Editing an antibody against sulfur carrier protein CysO

The target is sulfur carrier protein CysO from Planctomycetia: MNLVIPTALRKHCDGRKQIELTASTVGDALEGIAKDYPELHAALIGPDGDVASHINLFVNDQNVRDLSGLQTVAGERDELLIVSALAGG

The starting antibody Fv, with heavy (H:) and light (L:) chains each numbered sequentially, is: VH: EVQLVESGGGLVQPGGSLRLSCAASGFPLSDSIFHWVRQAPGKGLEWVAYIITDNDYTSYADSVKGRFTISADTSKNTAYLQMNSLRAEDTAVYYCARGKAIYDDSSGYGLLGAFAYWGQGTLVTVSS VL: DIQMTQSPSSLSASVGDRVTITCRASQSIRYSLAWYQQKPGKAPKLLIYSFNKLQSGVPSRFSGSRSGTDFTLTISSLQPEDFATYYCQQVVSLRTTFGQGTKVEIK

The predicted pose of the binder on its target:
Amino acid sequence: MNLVIPTALRKHCDGRKQIELTASTVGDALEGIAKDYPELHAALIGPDGDVASHINLFVNDQNVRDLSGLQTVAGERDELLIVSALAGG
Amino acid sequence: EVQLVESGGGLVQPGGSLRLSCAASGFPLSDSIFHWVRQAPGKGLEWVAYIITDNDYTSYADSVKGRFTISADTSKNTAYLQMNSLRAEDTAVYYCARGKAIYDDSSGYGLLGAFAYWGQGTLVTVSS
Amino acid sequence: DIQMTQSPSSLSASVGDRVTITCRASQSIRYSLAWYQQKPGKAPKLLIYSFNKLQSGVPSRFSGSRSGTDFTLTISSLQPEDFATYYCQQVVSLRTTFGQGTKVEIK
Repeated sequence: MNLVIPTALRKHCDGRKQIELTASTVGDALEGIAKDYPELHAALIGPDGDVASHINLFVNDQNVRDLSGLQTVAGERDELLIVSALAGG
Repeated sequence: EVQLVESGGGLVQPGGSLRLSCAASGFPLSDSIFHWVRQAPGKGLEWVAYIITDNDYTSYADSVKGRFTISADTSKNTAYLQMNSLRAEDTAVYYCARGKAIYDDSSGYGLLGAFAYWGQGTLVTVSS
Repeated sequence: DIQMTQSPSSLSASVGDRVTITCRASQSIRYSLAWYQQKPGKAPKLLIYSFNKLQSGVPSRFSGSRSGTDFTLTISSLQPEDFATYYCQQVVSLRTTFGQGTKVEIK
């Protein structure tokens, strides 16, 4: 699966626009970045272990909060889109 | 102030092509999720397409997939809808629209597609 | 895609009446619903977002409520300027969808 990184967060992953990951769920994909990009992981996952309140994650156009959250199934050909709330107004 | 202005509508024959423009002002397009919504005469609102301008990710309604292409030129602060292989059922007023704020930190939902900003629309008529 | 079923398709009411419009989502959208007003020849105008929050400049006679997947727009005292068509919209998905619309006619 391909994690698409918004511009505001690329400072946490060496300027990468995308990170390729192997995982079966959204949560497993995000845990896969924690070793290499701990600051990116901390920006995406809030203190309660869920998606941070100002972050939207989309699997194929749908917000994971309206699916199974971090347990949402995502395959090799899916894209995880990260949209940060800081782009308002 | 935020403004959206559509242009490029007109009369076109079936099978023809047309390119719509949406000029944005009062906000940078580079930080936007941008939508096209259409309304056939006497009918309701139908979402057409969106683009996430930061990464050029796009999605389309099934009724237009393969025929329409949404794009953005952030240097001109303008979004586009290229419409090919036009059909009579594509006859509509076409609006560009943008959400209010991306995220409400208290609720976590509901702002990305709640369109606080609309253009005035441009009419596309597909007729022989 | 998520379907939004709006009812009634039209209604007639007098100035001062309480008007309710209902919208049902085909699946859970939690709180991610918006309401729009559209007058003839104009772009839609956002009334309510996050199911019950009034957009700036919208009169307080407009309100929204939710019961599960059923959402209601209420106009507590209909005014002559409220003649319009009203749309609900799910915004949980970027592939957003609208209800079919409700035309409100003033008698």

All structures and binding effects described here are computed predictions, not measurements.

The first mutant has leucine in place of L:Val92, which rests against target Asp66. With this edit, the antibody is predicted to bind more strongly. Leucine keeps that contact and also reaches target Gln62, so its extra length probably buries more surface. This mutant becomes the parent, the design on which further edits are made.

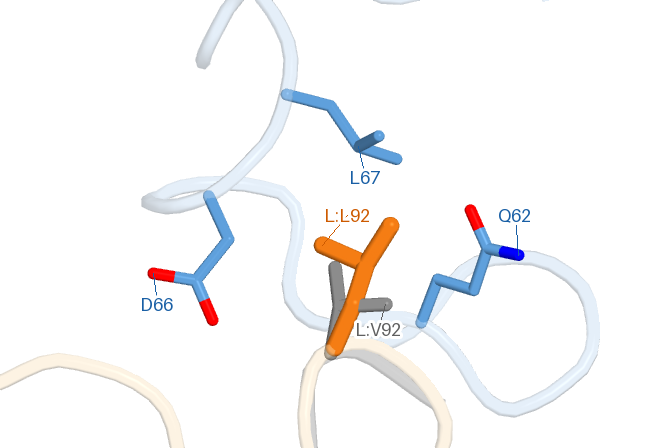
Leucine (orange) in place of L:Val92 (gray), with target Gln62, Asp66 and Leu67 (blue). These views use one predicted model apiece and draw its polar contacts as dashes; the text counts only contacts that most of the models share.

The next mutant puts lysine in place of H:Tyr50, threonine of H:Asp104, asparagine of H:Tyr109 and tyrosine of H:Leu112. In the parent, H:Tyr50 hydrogen-bonds to target Asp61, H:Asp104 has no steady partner, H:Tyr109 touches target Asp66, and H:Leu112 meets target Asn56 and Phe58. Per the model, these edits probably lower affinity. The antibody shifts, and H:Thr104 bonds to target Asn56, but H:Lys50 and H:Asn109 make no lasting contact. Losing two aromatic contacts may outweigh the new polar ones, and the parent stays.

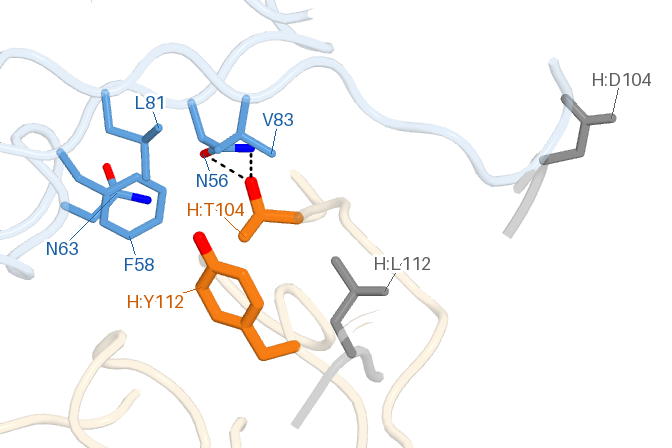
Threonine in place of H:Asp104 and tyrosine of H:Leu112, with target Asn56 and Phe58.

Another puts alanine in place of H:Tyr57, aspartate of H:Tyr103, glutamate of H:Leu112 and tryptophan of L:Leu94. The tyrosines contact target Glu79, Leu81, His54 and Ala85, and both leucines touch target Phe58. The combination greatly weakens predicted binding and is dropped. No reliable pose emerges, though putting charges against nonpolar surface is a plausible cost.

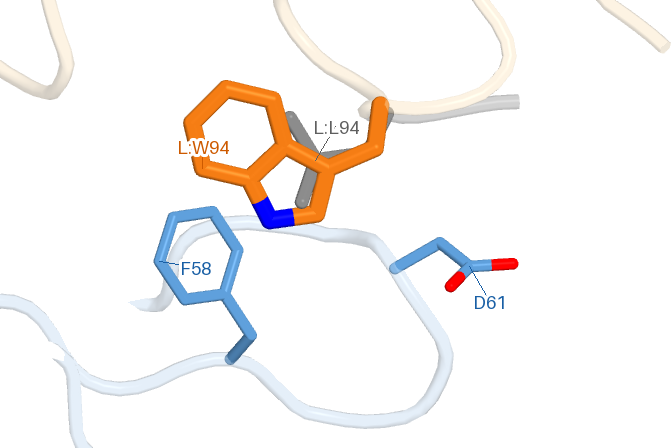
Tryptophan in place of L:Leu94, with target Phe58 and Asp61.

Now take tyrosine in place of H:Asp31, threonine of H:Asp54, isoleucine of H:Tyr109 and aspartate of L:Leu92. H:Asp31 grazes target Ala87 and Gly88, H:Asp54 holds target Pro6 and Thr7, and the other two touch target Asp66. So edited, the antibody is expected to bind far less strongly, and the parent stays. The model cannot place it with confidence. Repulsion between L:Asp92 and target Asp66 may contribute.

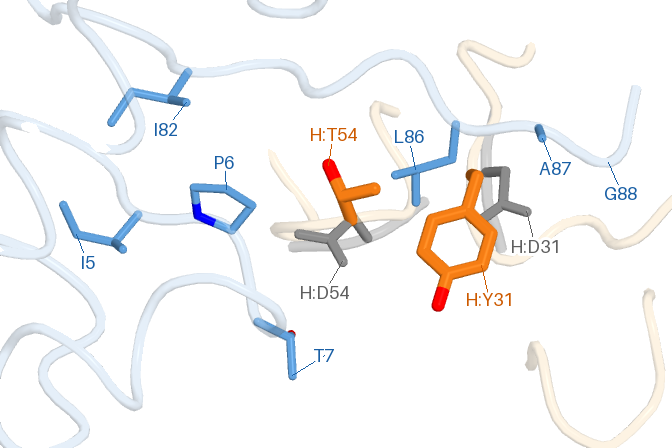
Threonine in place of H:Asp54 and tyrosine of H:Asp31, with target Pro6, Thr7 and Ala87.

The fifth mutant has histidine in place of both H:Tyr50 and H:Asp54, threonine of H:Tyr109 and arginine of L:Leu94. Between them, the old residues contact target Pro6, Thr7, Phe58, Asp61 and Asp66. Modelled affinity falls sharply, and the edits are discarded. With the pose uncertain and several contacts disturbed together, no single edit can be blamed.

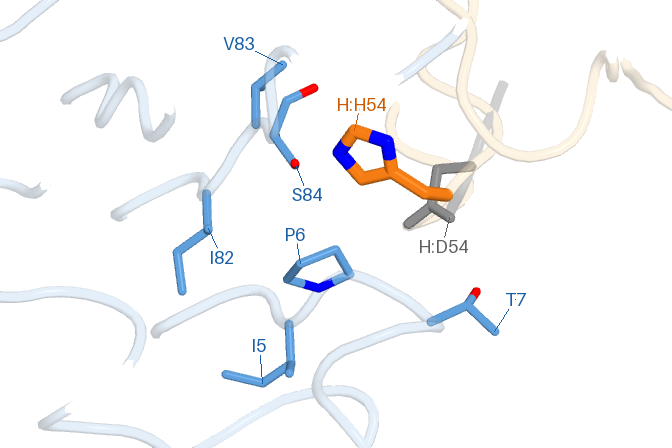
Histidine in place of H:Asp54, with target Pro6 and Thr7.

Next comes tyrosine in place of H:Gly110, whose backbone hydrogen-bonds to target Asp66. This edit weakens predicted binding and is not kept. The ring finds target His54, Ala85 and Leu86, but the antibody shifts, parting H:Tyr57 from target Glu79 and L:Leu92 from target Gln62. Making room for the ring seems to cost more than it gains.

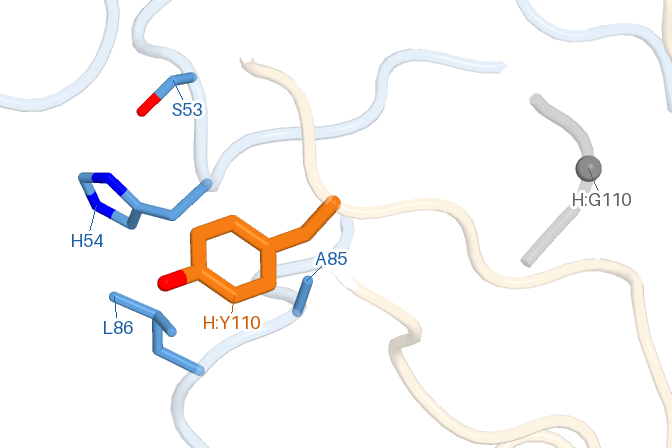
Tyrosine in place of H:Gly110, with target His54, Ala85 and Leu86.

The seventh mutant has arginine in place of H:Asp31, glutamate of H:Tyr103, alanine of H:Leu112 and tyrosine of L:Leu94. H:Asp31 brushes the target's tail, H:Tyr103 lies against target His54 and Ala85, and the leucines share target Phe58. With these edits, the antibody is predicted to bind far less strongly, so the parent stays. There is no dependable structure to inspect, but disrupted hydrophobic packing could be responsible.

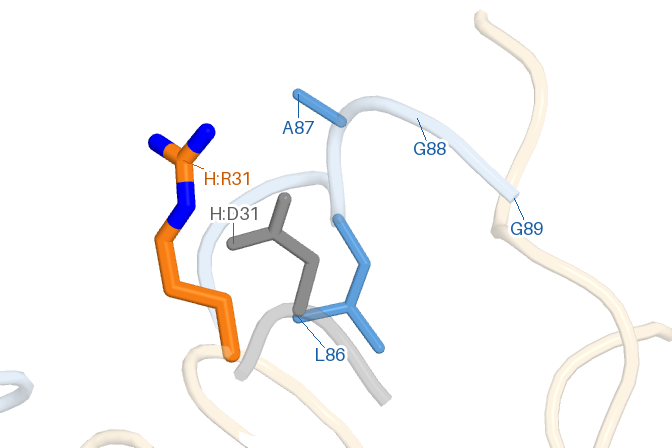
Arginine in place of H:Asp31, with target Ala87 and Gly88.

Consider asparagine in place of H:Asp54, which sits against target Pro6 and hydrogen-bonds with target Thr7. Per the model, this probably does not alter affinity, and it is not adopted. Asparagine still touches the proline and bonds to the backbones of target Thr7 and Ser84, suggesting that the negative charge is dispensable.

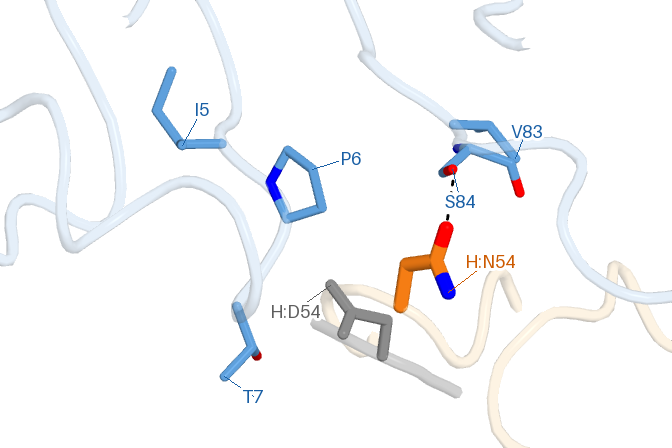
Asparagine in place of H:Asp54, with target Pro6, Thr7 and Ser84.

The ninth mutant puts tryptophan in place of H:Tyr50, phenylalanine of H:Tyr57, methionine of H:Leu112 and glycine of L:Ser93. The tyrosines hydrogen-bond to target Asp61 and Glu79, the leucine meets target Asn56 and Phe58, and the serine skims target Asp61 and Gln62. The set greatly weakens computed binding and is dropped. No clear pose results. The edits look conservative, but they remove both tyrosine hydroxyls, which may matter beside acidic partners.

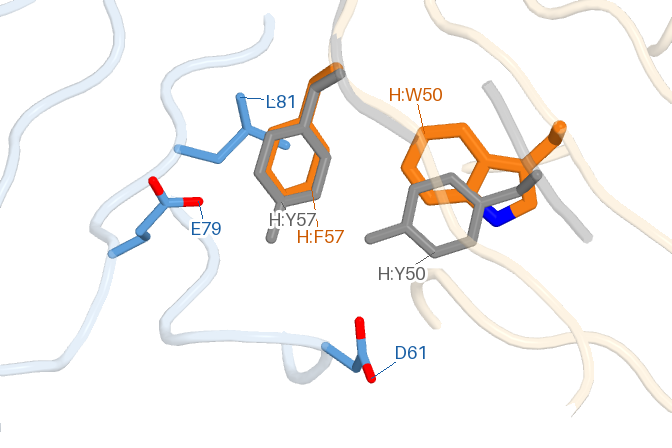
Phenylalanine in place of H:Tyr57 and tryptophan of H:Tyr50, with target Asp61, Glu79 and Leu81.

The tenth has tryptophan in place of H:Asp54, the partner of target Pro6 and Thr7. So edited, the antibody is expected to bind far less strongly, and the parent stays. This edit alone leaves the model without a reliable pose. Since asparagine is tolerated, the likely problem is bulk close to the target's backbone.

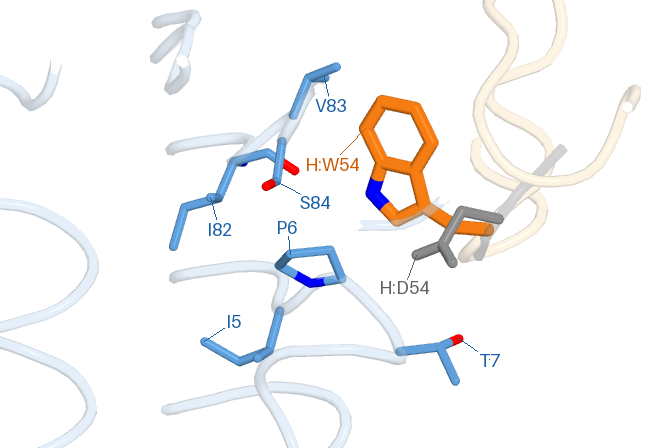
Tryptophan in place of H:Asp54, with target Pro6, Thr7 and Val83.

Next is phenylalanine in place of L:Leu92, which contacts target Gln62 and Asp66. Per the model, this probably boosts affinity. The ring keeps both contacts and extends to target Leu67, while L:Arg30 settles against target Asp66. From valine through leucine to phenylalanine, each larger nonpolar side chain appears to cover more of this patch. The mutant becomes the parent.

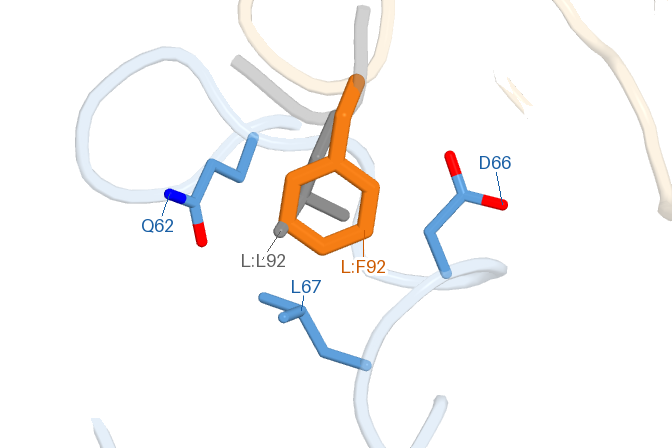
Phenylalanine in place of L:Leu92, with target Gln62, Asp66 and Leu67.

The twelfth mutant has leucine in place of H:Asn55, which touches only target Val4. The edit improves predicted binding and is carried forward. Leucine nestles among target Val4, Pro6 and Leu81, a nonpolar cluster that probably suits it better than an amide of similar size.

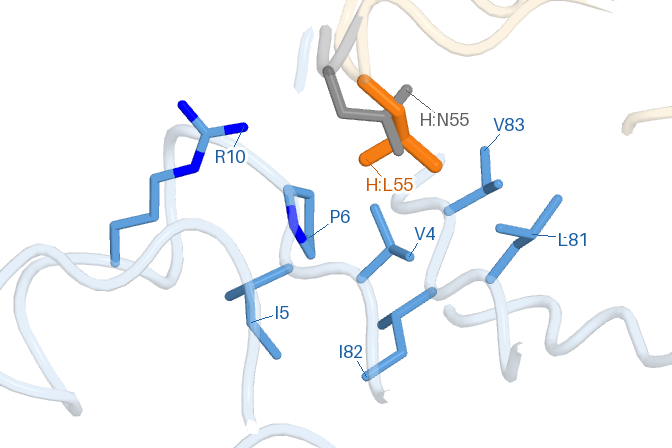
Leucine in place of H:Asn55, with target Val4, Pro6 and Leu81.

Methionine in place of H:Leu55 changes the residue facing that same cluster. With this edit, the antibody is predicted to bind less strongly, so leucine stays. Methionine keeps target Val4 and Pro6 but trades target Leu81 for Ile82 and Val83. Branched leucine may fit better and lose less freedom on binding than the flexible methionine.

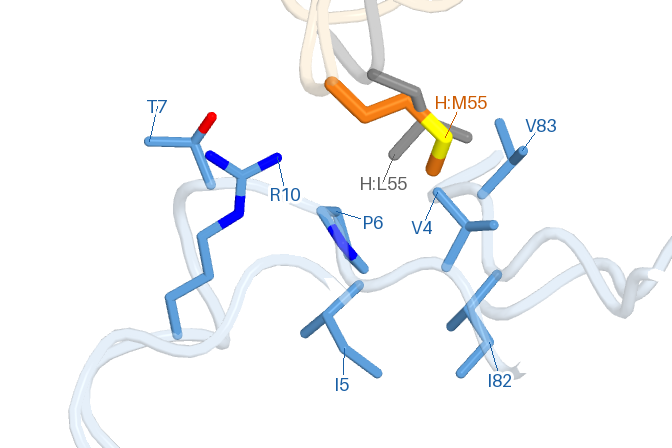
Methionine in place of H:Leu55, with target Val4, Pro6, Ile82 and Val83.

Threonine in place of H:Asp54, beside target Pro6 and Thr7, now appears alone. The model suggests about the same affinity, and aspartate stays. Threonine gives up the proline contact but maintains backbone hydrogen bonds with target Thr7. This tolerance suggests that it was not the sole cause of the fourth mutant's decline, although the parent differs.

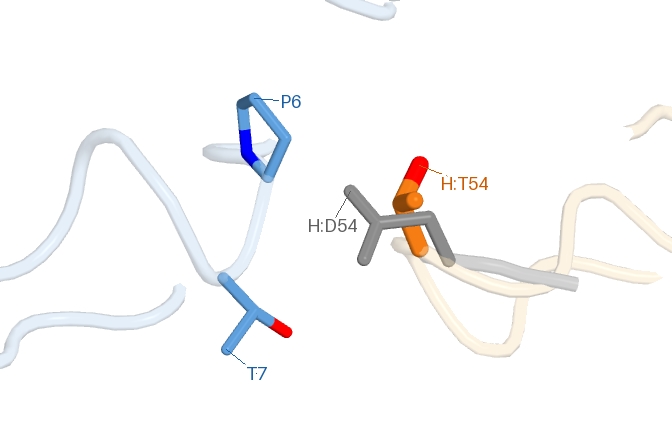
Threonine in place of H:Asp54, with target Pro6 and Thr7.

The next mutant has glutamate in place of L:Arg30, which leans on target Asp66. The charge reversal has essentially no effect on predicted binding and is not kept. Glutamate makes only glancing contact with that aspartate, so the arginine probably contributes little.

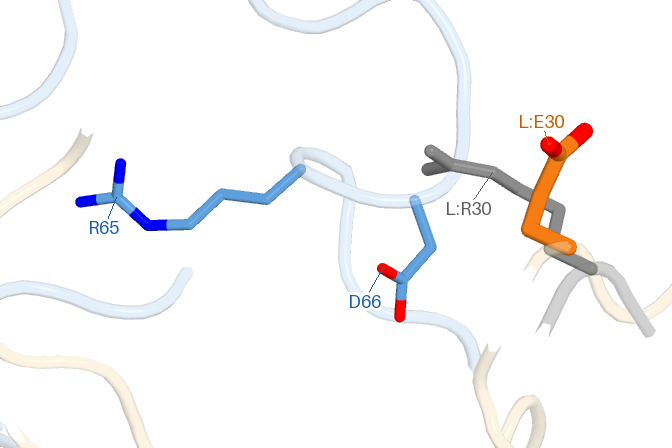
Glutamate in place of L:Arg30, with target Arg65 and Asp66.

Another mutant combines proline in place of H:Ser30, arginine of H:Tyr57, lysine of L:Arg30 and asparagine of L:Ser32. H:Ser30 has no steady partner, H:Tyr57 contacts target Glu79 and Leu81, and L:Arg30 touches target Asp66, which L:Ser32 only grazes. With these edits, the antibody is predicted to bind more strongly, and all four are kept. H:Arg57 forms a salt bridge with target Glu79 and lies along target Val4 and Leu81. L:Lys30 and L:Asn32 hydrogen-bond to target Asp66, while H:Pro30 finds no partner and L:Phe92 loses target Leu67. The new polar contacts plausibly explain the gain, but no edit can take the credit alone.

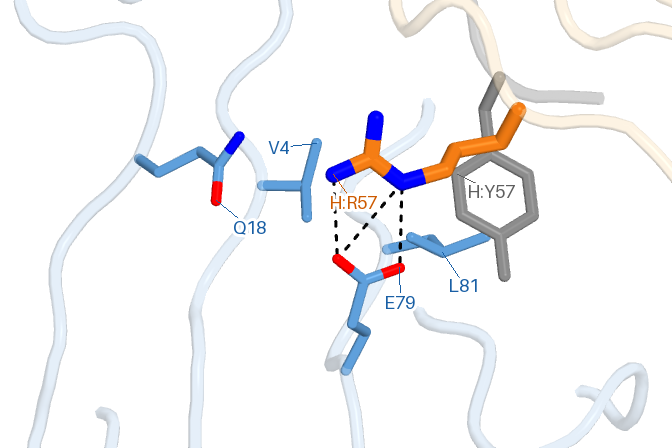
Arginine in place of H:Tyr57, with target Val4, Glu79 and Leu81.

This mutant is the best overall, with a confidently modelled interface and far stronger predicted binding than the starting antibody. Its sequence is: VH: EVQLVESGGGLVQPGGSLRLSCAASGFPLPDSIFHWVRQAPGKGLEWVAYIITDLDRTSYADSVKGRFTISADTSKNTAYLQMNSLRAEDTAVYYCARGKAIYDDSSGYGLLGAFAYWGQGTLVTVSS VL: DIQMTQSPSSLSASVGDRVTITCRASQSIKYNLAWYQQKPGKAPKLLIYSFNKLQSGVPSRFSGSRSGTDFTLTISSLQPEDFATYYCQQVFSLRTTFGQGTKVEIK

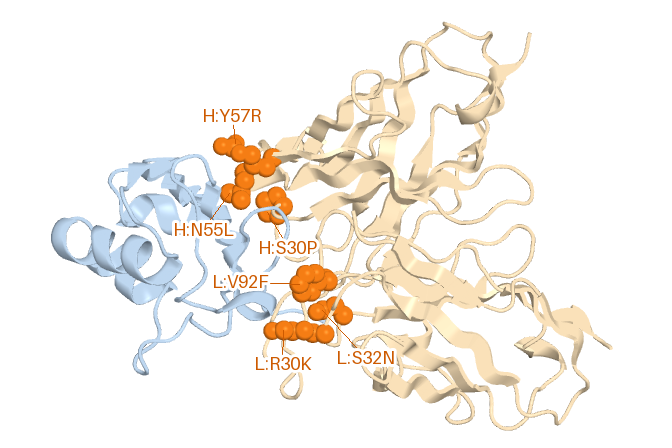
The final complex, with the target pale blue, the antibody pale orange and the changed side chains as orange spheres.

Against CysO, the predictions most clearly favor a large nonpolar side chain at L:92, over target Gln62 and Asp66, and leucine at H:55, among target Val4, Pro6 and Leu81. They favor a small polar residue at H:54, beside target Thr7, where aspartate, asparagine and threonine serve about equally. Evidence from combined edits also supports hydrogen-bond donors facing the target's acids: H:Tyr50 at Asp61, H:Arg57 at Glu79, and L:Lys30 and L:Asn32 at Asp66.

The predictions disfavor tryptophan at H:54, tyrosine at H:110 and methionine at H:55. Every combination that replaces L:Leu94 or H:Leu112, the original partners of target Phe58, or the tyrosines at H:50, H:103 or H:109, also lowers predicted affinity. Their separate contributions are untested, so the cautious choice is to keep them.